The target is the Holliday junction branch migration complex subunit RuvA, from unclassified Rickettsiales.

Target sequence: MIVKLNGSLDFINDDSIHIEVNGVVYRVFISTKDFKNLSKVGEAIEINIHEILREDARYLFGFLSLDEKLIFEDLIKVQGVGGKMALNIIGSLDVDEIVRTVRENNTINFTKISGIGNKVSQRLINELKDKIDKGLYNIQEDNLGSKSESSIYNDLSSCLVNLGYQLKICEEVSRRVLNQNKDIRLEESIPIALKIIKTYQTKV

Starting antibody Fv, numbered sequentially along each chain: VH: QVQLVQSGAEVKKPGASVKVSCKASGYTFTKYTIHWVRQAPGQGLEWMGEIKPENGKTNYNEKFKSRVTMTRDTSTSTVYMELSSLRSEDTAVYYCARQRRTGRLGLWGQGTTVTVSS VL: DIQMTQSPSSLSASVGDRVTITCRASQGVYNLLAWYQQKPGKAPKLLIYSAAFEATGVPSRFSGSGSGTDFTFTISSLQPEDIATYYCQQSFINPYTFGQGTKLEIK

Folding the sequences together gives this model.
């Protein structure tokens, strides 16, 4: 099992690189955001590898950062998420944003990645949540001291339930309001949520 | 609070040098690349280069490579941009900005006005 | 260098209008494109990264789409506080070039 390559950068392609190691050239798939951090063609390169063996082919996925390899390995365990899809996720979102997307139950955020629909997005959130709660990733947050969207979501949902609406509807409305209003405080979100939730026919 | 605070305005003569500072606070300084972007009066944004505070490695726009030097001081959480051989067209506001891995510049300093006049 | 061409260079719209700004790269940049808002006398503010993802705290009326060479930035319902100049930037190849900007005004 190949876990690292230490060689020279031979060729750069659209979604992959070629790494020469003692006369053997390996094709390695990388995320698009790693291209700007590559050494020049002909220069030395060291890259972390996750190898996927299939009956028809061997695929090498490469990472300049060990943190990316770790989250990749968890992403590919999710049903419907293959190696190239996992690279697209890592290429679009930083690790802390993947973590935040999962913690905040932000299903829409993953669907912006090509090939990820609502079902795969929800599965990503559900299956990653436990590993993220165990604190297995290095995370650096941009805005210290701010409440997370998940905290506001829970508070808004509780406010709507306390007003007598059904839990499932409260959760749907809260998610909709927070997805549509990213920089909103709790007290600003309640009037908006009440306008939306009144369009639902519910038994109390 | 997470912020970048830049040094004050400068007035320089052609041929002089200017060194602008950018002090980071509220986050782990060595984890993120710092970019420098300038904006001449009435003009758009122009990327000048970047520095990785962890090791001091720089990546310059070729336009400025012969005149720009970016450095950092990890003990004060500060990056510096020095531009030499100043010309009147170097009159601009100079911004520092912090990059995330996705190439986005989410945190900006307030800007430093540099005026180059005879 | 990758040239980033924004269209239009300026526009005027009414509150509540849908506003669309395009950005074209001279070569493919994948989804390594960001959109910034700049108000007079202020530093730029990141709105959209990786072509389509809203930065933290950005109102949901702002959206982005596209990949490769053609990118679109949309304000679904223009608000008075959206008066600004908007810039795209590619982050694929040094120099990480900005578009020339689009000045947005309210009628």
């Amino acid at each position: 099992m190949i876990v690292k390559l230490n060689g020279s950068l031979d060729f750069i392609n659209d979604d992959s690189i070629h790494i020469e190691v003692n006369g053997v050239v390996y094709r390695v798939f990388i995320s698009t955001k790693d291209f700007k951090n590559l050494s020049k063609v002909g220069e030395a390169i060291e890259i972390n590898i996750h190898e996927i063996l299939r009956e028809d082919a061997r695929y090498l996925f490469g990472f300049l950062s060990l943190d990316e390899k770790l989250i990749f390995e968890d992403l590919i365990k999710v049903q419907g998420v293959g190696g190239k899809m996992a690279l697209n996720i890592i290429g679009s979102l930083d690790v802390d944003e993947i973590v935040r997307t999962v913690r905040e139950n932000n299903t829409i955020n993953f669907t912006k990645i090509s090939g990820i629909g609502n079902k795969v997005s929800q599965r990503l959130i559900n299956e990653l949540k436990d590993k993220i709660d165990k604190g297995l990733y290095n995370i650096q947050e941009d805005n210290l001291g701010s409440k997370s969207e998940s905290s506001i979501y829970n508070d808004l949902s509780s406010c709507l339930v306390n007003l007598g609406y059904q839990l499932k509807i409260c959760e749907e409305v809260s998610r909709r309001v927070l997805n549509q209003n990213k920089d909103i405080r709790l007290e600003e979100s309640i009037p908006i949520a009440l306008k939306i939730i009144k369009t639902y026919q519910t038994k109390v | 609070q997470v912020q970048l605070v830049q040094s004050g305005a400068e007035v320089k003569k052609p041929g002089a040098s200017v060194k602008v500072s950018c002090k980071a606070s509220g986050y782990t300084f060595t984890k993120y690349t710092i970019h420098w972007v300038r904006q001449a009066p009435g003009q758009g944004l122009e990327w000048m280069g970047e520095i990785k505070p962890e090791n001091g490695k720089t990546n310059y726009n070729e336009k400025f490579k012969s005149r720009v030097t970016m450095t950092r001081d990890t003990s004060t959480s500060t990056v510096y941009m020095e531009l030499s051989s100043l010309r009147s067209e170097d009159t601009a506001v100079y911004y520092c900005a912090r990059q995330r891995r996705t190439g986005r510049l989410g945190l900006w300093g307030q800007g430093t006005t540099v005026t180059v006049s005879s | 260098d990758i040239q980033m061409t924004q269209s239009p260079s300026s526009l005027s719209a009414s509150v509540g209008d849908r506003v669309t700004i395009t950005c074209r790269a001279s070569q493919g940049v994948y989804n390594l494109l960001a959109w910034y808002q700049q108000k007079p006398g202020k530093a730029p503010k990141l709105l959209i990264y990786s072509a389509a993802f809203e930065a933290t705290g950005v109102p949901s009326r702002f959206s982005g789409s596209g990949s490769g060479t053609d990118f679109t930035f949309t304000i679904s319902s223009l608000q008075p506080e959206d008066i600004a100049t908007y810039y795209c930037q590619q982050s694929f190849i040094n120099p990480y070039t900005f578009g020339q900007g689009t000045k947005l005004e309210i009628k």

Every effect described here rests on a model's assessment of a predicted interface, so structures and outcomes alike were computed rather than measured.

The first candidate changed heavy Tyr32 to Gln, heavy Arg101 to Tyr and heavy Thr102 to Ile, and ranked far lower than the starting design. Heavy Arg101 had formed salt bridges with target Glu68 and Asp94, heavy Thr102 had rested against target Leu93 and Asp94, and heavy Tyr32 had only grazed target Gln140. The candidate could not be placed reliably on the target. Removing a positive charge beside acidic residues may have contributed, but the mutations were not tested separately.

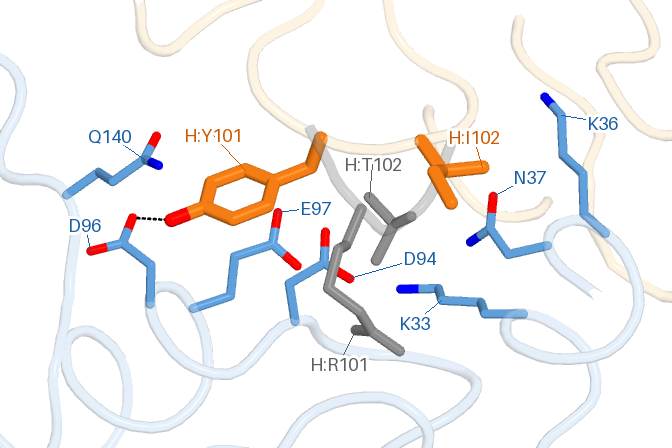
Heavy Arg101 to Tyr and Thr102 to Ile, with old side chains in gray, new ones in orange and target residues, including Lys33, Asp94 and Glu97, in blue. Here and below, any dashes link polar atoms that lie close in one sampled model; the text counts only contacts that most of the models share.

Heavy Tyr27 to Met, light Asn31 to Thr and light Phe53 to Trp together were computed to be strongly unfavorable. Light Asn31 had hydrogen-bonded to target Ser92, and light Phe53 had lain against target Ser92, Leu93, Asn109, Lys112 and Ile113. Tryptophan might have crowded that site, though without a dependable pose this remained a guess.

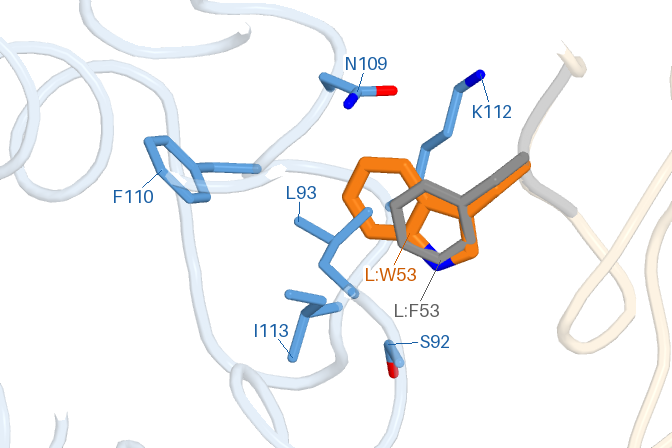
Light Phe53 to Trp, overlaid on the earlier pose, with target Leu93, Asn109, Lys112 and Ile113.

Heavy Tyr27 to Thr, made alone, ranked far lower than the starting design. The tyrosine had only brushed target Gln140, yet the model could no longer settle on a pose. So marginal a contact did not explain the result.

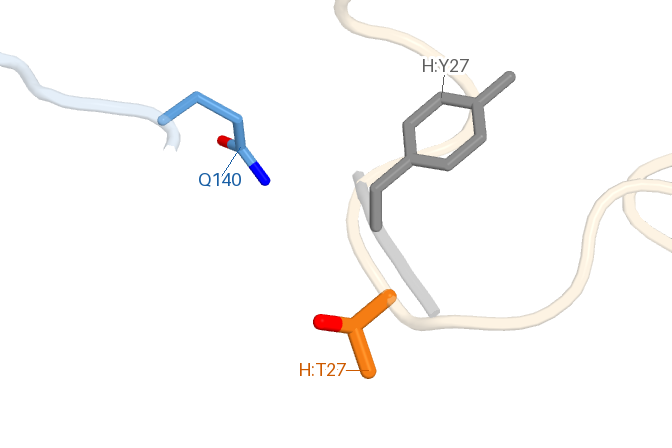
Heavy Tyr27 to Thr, overlaid on the earlier pose, with target Gln140.

The next candidate paired heavy Arg98 to Tyr with light Phe92 to Tyr and was computed to be highly unfavorable. Heavy Arg98 had made a salt bridge with target Asp142, which tyrosine cannot do, and light Phe92 had packed against target Phe35, where the mutation would add a polar hydroxyl. Either could have mattered, and no trustworthy pose emerged.

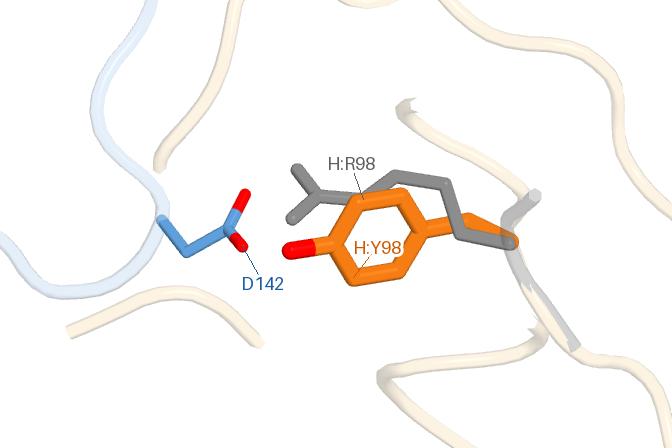
Heavy Arg98 to Tyr, overlaid on the earlier pose, with target Asp142.

Light Asn94 to Asp ranked far higher and became the running best. The asparagine in CDR-L3 had made no steady contact, whereas the aspartate formed a salt bridge with target Lys36. The pose shifted, and heavy Glu50 also paired with that lysine, heavy Arg100 paired with target Glu141, and heavy Thr102 gained a hydrogen bond to target Asp94. Since asparagine and aspartate are nearly the same size, the benefit probably came from placing a negative charge beside the lysine.

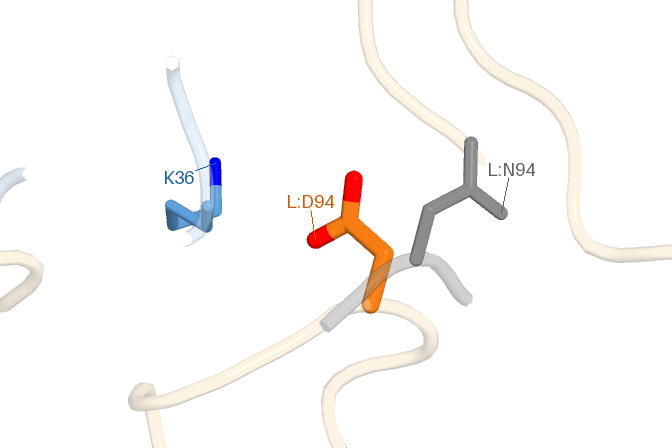
Light Asn94 to Asp, with target Lys36.

On that background, heavy Arg98 to Gly with light Phe53 to Tyr ranked far lower. The arginine's salt bridge to target Asp142 was no longer possible, and the ring that had covered target Leu93 and Ile113 acquired a hydroxyl. The complex could not be modelled with confidence. Both candidates that replaced heavy Arg98 had fared poorly, though each carried a second mutation.

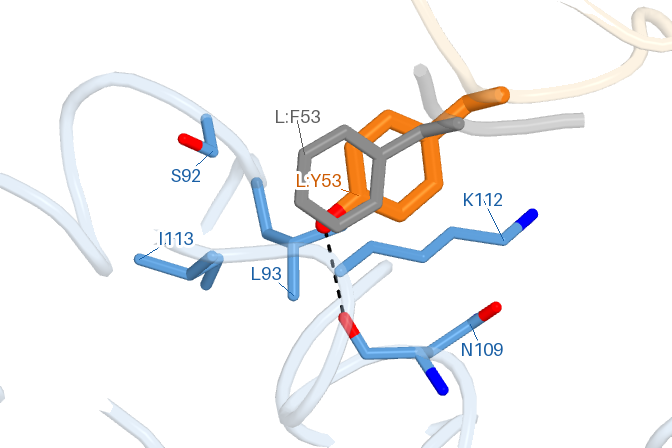
Light Phe53 to Tyr, with target Ser92, Leu93, Asn109, Lys112 and Ile113.

Combining heavy Arg104 to Tyr with light Phe53 to Leu was computed to be very unfavorable. Heavy Arg104 had made salt bridges with target Asp94 and Glu97, and leucine offered less surface than phenylalanine to the patch around target Leu93. The predicted placement was again too uncertain to show which loss mattered.

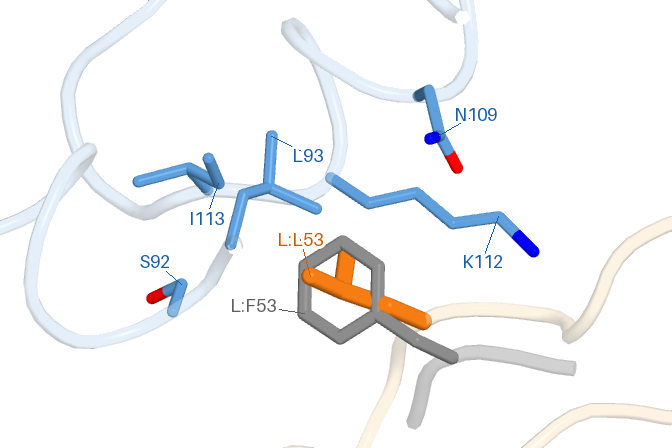
Light Phe53 to Leu, with target Ser92, Leu93, Asn109, Lys112 and Ile113.

Heavy Tyr27 to Asn, light Ile93 to Ser and light Tyr96 to Phe left the ranking about level, and the running best was retained. Light Ser93 skimmed target Lys36 as the isoleucine had, and light Phe96 still packed against it. In a shifted pose, heavy Asn27 grazed target Asn143 and Leu144 instead of Glu141. Heavy Thr28 gained packing against target Leu144, while heavy Gln99 lost its hydrogen bond to target Lys36. Despite the earlier threonine result, heavy position 27 apparently did not need an aromatic ring in this setting.

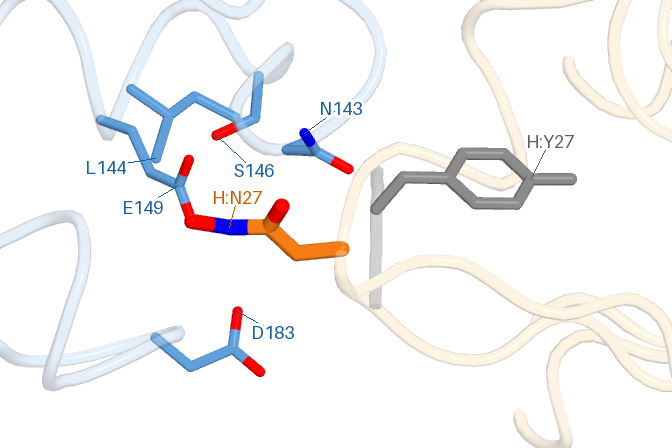
Heavy Tyr27 to Asn, with the old binder overlaid on the new pose, near target Asn143 and Leu144.

Heavy Gly103 to Asn with light Tyr30 to His was computed to be favorable, and both were carried forward in the new running best. Glycine had made no lasting contact, but heavy Asn103 in CDR-H3 packed against target Lys33 and hydrogen-bonded to its backbone, a natural role for an amide. Light His30 kept the tyrosine's packing against target Thr32 while giving up a hydrogen bond to the backbone of target Asp14. Heavy Lys52 also came close to the like-charged target Lys36. The improvement could not be assigned to either mutation alone.

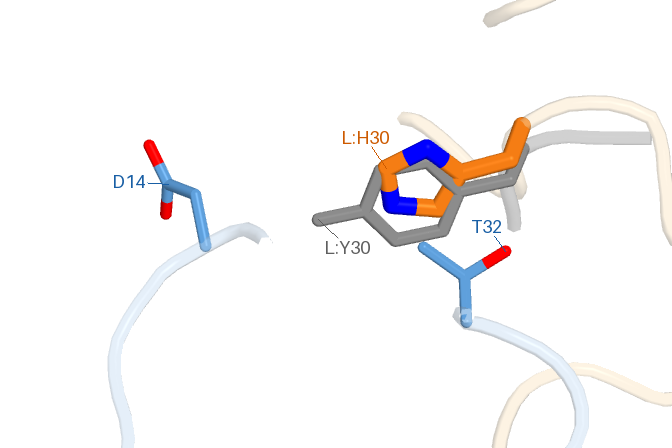
Light Tyr30 to His, with target Asp14 and Thr32.

A candidate with heavy Lys31 to Ser, light His30 to Tyr and light Asp94 to Asn ranked far lower than the running best. The tyrosine regained its hydrogen bond to target Asp14, but light Asn94 lost the salt bridge to target Lys36, and heavy Ser31 lost the lysine's hydrogen bond to the backbone of target Leu144. Heavy Asn103 moved its packing from target Lys33 to Lys36. The drop was consistent with the earlier value of the charge at light position 94.

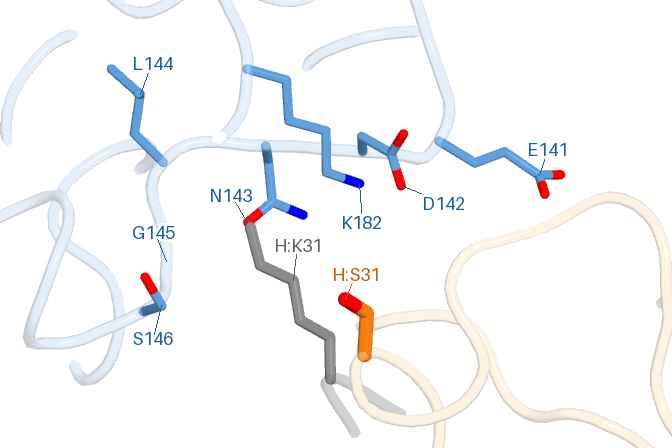
Heavy Lys31 to Ser, with the target stretch from Glu141 to Ser146, and Lys182.

Light His30 to Tyr and light Asp94 to Asn were then combined with light Phe92 to Leu, and the set was computed to be unfavorable. Again the hydrogen bond to target Asp14 returned and the salt bridge to target Lys36 disappeared. Leucine made only glancing contact with target Phe35, where phenylalanine had packed, and in the shifted pose heavy Arg100 parted from target Glu141. Regaining the tyrosine's hydrogen bond evidently did not make up for the losses in either candidate.

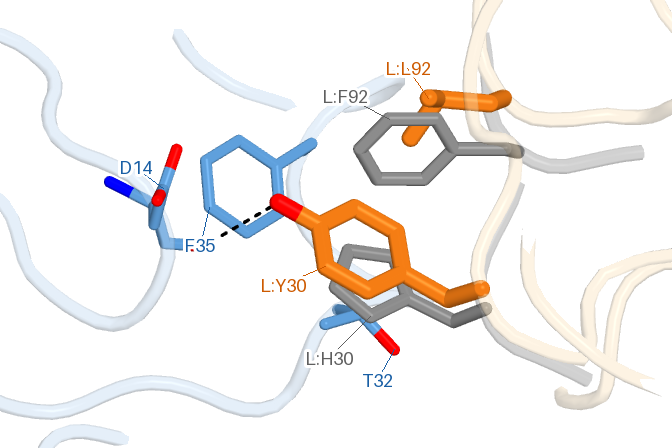
Light His30 to Tyr and Phe92 to Leu, with the old binder overlaid on the new pose, near target Asp14, Thr32 and Phe35.

Heavy Arg101 to Tyr together with light Glu54 to Phe ranked far lower. The arginine had formed salt bridges with target Asp67, Glu68 and Glu141. Tyrosine packed against target Lys33, Glu68 and Asp94 and hydrogen-bonded to Glu68, but supplied no charge. Light Phe54 gave up the glutamate's salt bridge to target Lys112 and barely reached target Ser150, and the pose moved. Aromatic packing seemed a poor substitute for charge pairing at one or both sites.

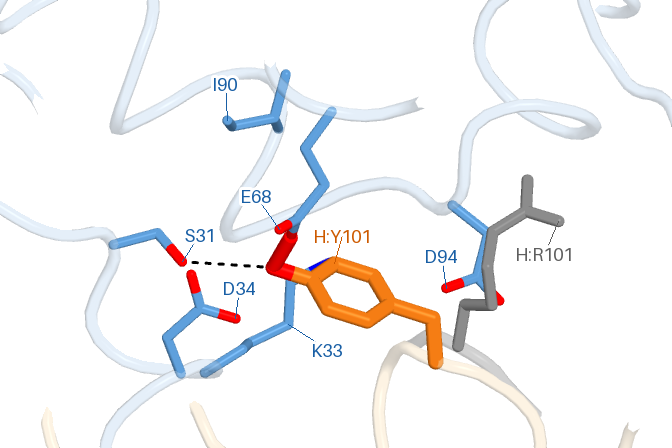
Heavy Arg101 to Tyr, with the old binder overlaid on the new pose, near target Lys33, Glu68 and Asp94.

Heavy Asn103 to Gly with heavy Arg104 to Lys was computed to be roughly neutral and was not kept. Lysine preserved the salt bridges to target Asp94 and Glu97, as a conservative swap might. Glycine lost the contacts with target Lys33, and heavy Thr102 lost its packing against target Ser92. Unless the lysine compensated, heavy Asn103 mattered less than its contacts suggested.

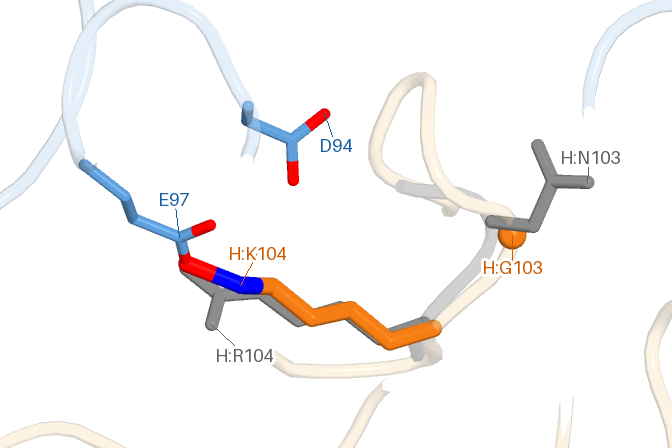
Heavy Arg104 to Lys and Asn103 to Gly, with the old binder overlaid on the new pose, near target Asp94 and Glu97.

With heavy Gln99 to Glu, heavy Arg104 to His and light Tyr49 to His, the next candidate ranked higher and became the running best. Heavy Glu99 turned a hydrogen bond with target Lys36 into a salt bridge, and light Tyr96 gained a hydrogen bond to the same lysine. Heavy His104 gave up the salt bridges to target Asp94 and Glu97, so a full positive charge there was apparently dispensable. Light His49, a framework residue, hydrogen-bonded to and packed against target Glu97, where tyrosine had packed against both Leu93 and Glu97. The added charge beside target Lys36 was a plausible cause, although it was not isolated.

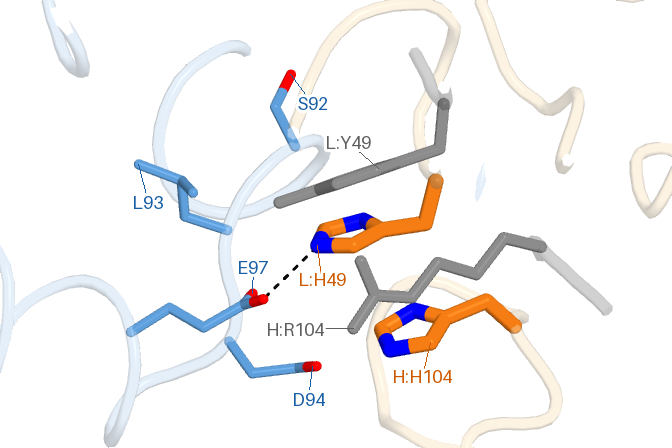
Light Tyr49 to His and heavy Arg104 to His, with target Leu93, Asp94 and Glu97.

Heavy Thr28 to Leu, heavy Arg100 to Ala and light His30 to Asn ranked about the same as the running best, which stayed in place. In a shifted pose, heavy Leu28 packed against target Asp142, Leu144, Tyr153 and Arg175, where threonine had made no steady contact. Heavy Ala100 lost the salt bridges to target Asp94 and Asp96, and heavy Thr102 lost its hold on target Asp94. Light Asn30 still lay against target Thr32. Gains at CDR-H1 may have offset losses at CDR-H3.

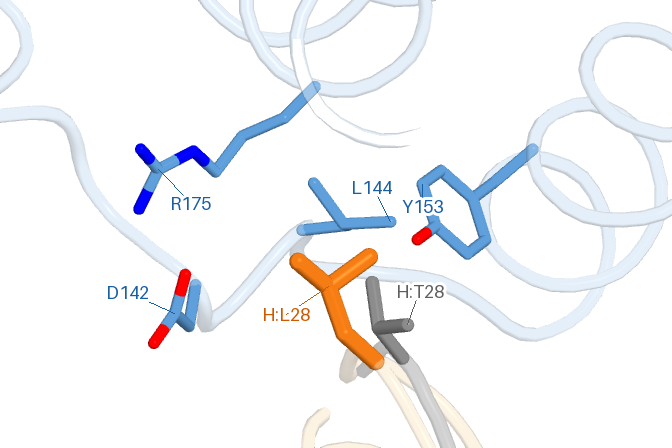
Heavy Thr28 to Leu, with the old binder overlaid on the new pose, near target Asp142, Leu144, Tyr153 and Arg175.

Heavy Phe29 to Lys with light Phe53 to Leu made little computed difference and was set aside. Heavy position 29 had no steady target contact before or after. Light Leu53 kept the packing against target Ser92, Leu93 and Lys112 but no longer reached Asn109 or Ile113, and light Ala52 lost its backbone hydrogen bond to target Lys112. This tolerance hinted that the earlier drop with light Leu53 owed more to heavy Arg104 to Tyr, though the backgrounds differed.

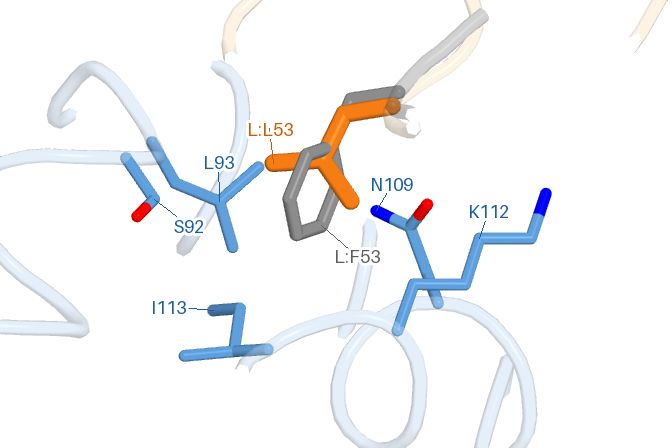
Light Phe53 to Leu, with target Ser92, Leu93, Asn109, Lys112 and Ile113.

Heavy Glu99 to Gln, heavy Asn103 to Gly and light Phe92 to Leu were together computed to be strongly unfavorable. Glutamine only grazed target Lys36, and heavy Glu50 also lost its salt bridge to that lysine. Glycine gave up the contacts with target Lys33, and leucine again fell short of packing against target Phe35. Since heavy Gly103 had been tolerated before, the lost charge and the lost ring were the likelier causes.

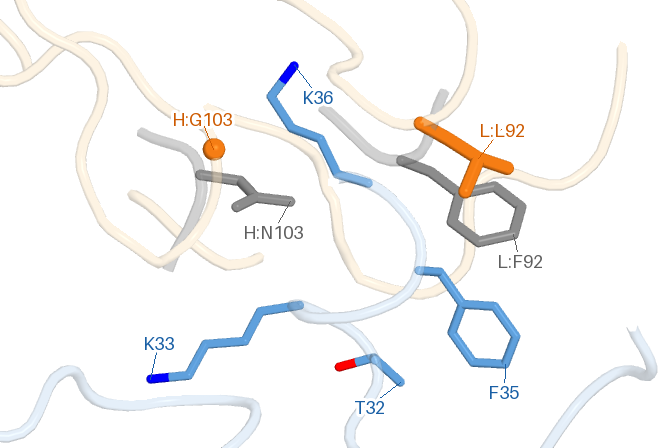
Light Phe92 to Leu and heavy Asn103 to Gly, with target Thr32, Lys33, Phe35 and Lys36.

The best design overall carried heavy Gln99 to Glu, Gly103 to Asn and Arg104 to His, with light Tyr30 to His, Tyr49 to His and Asn94 to Asp. It ranked far higher than the start, and its interface was predicted with confidence.

Final sequence: VH: QVQLVQSGAEVKKPGASVKVSCKASGYTFTKYTIHWVRQAPGQGLEWMGEIKPENGKTNYNEKFKSRVTMTRDTSTSTVYMELSSLRSEDTAVYYCARERRTNHLGLWGQGTTVTVSS VL: DIQMTQSPSSLSASVGDRVTITCRASQGVHNLLAWYQQKPGKAPKLLIHSAAFEATGVPSRFSGSGSGTDFTFTISSLQPEDIATYYCQQSFIDPYTFGQGTKLEIK

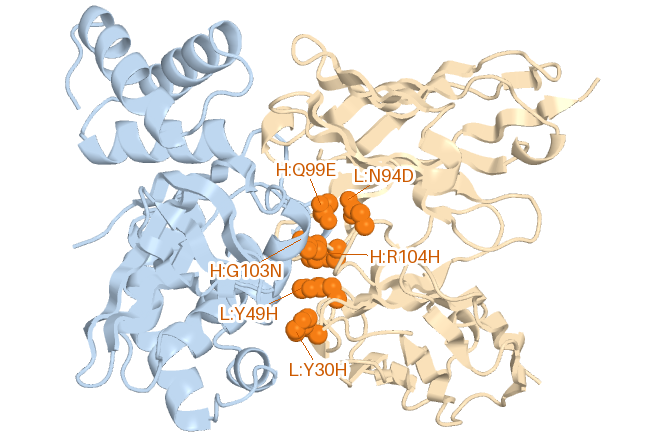
The whole final complex, with the target in pale blue, the binder in pale orange and the side chains that differ from the start as orange spheres.

Above all, the predictions favored negative charge around target Lys36. Light Asp94 gave the only improvement traced to a single mutation, although in the final model the salt bridges to that lysine came from heavy Glu50 and Glu99, with light Tyr96 alongside. They also favored keeping the arginines at heavy positions 98 and 101 near the target's acidic residues, though neither was tested alone and neither formed a salt bridge in the final model. Heavy Arg100 and Thr102 held the region around target Asp94, light His49 met target Glu97, and light Glu54 paired with target Lys112.

For packing, the predictions favored an aromatic ring at light position 92 against target Phe35, and a hydrophobic side chain at light position 53 over target Leu93, where phenylalanine served and leucine was tolerated in one setting. They weighed against removing the acidic residues near target Lys36, against trading salt-bridging residues for aromatic ones and, less certainly, against tryptophan or tyrosine at light position 53.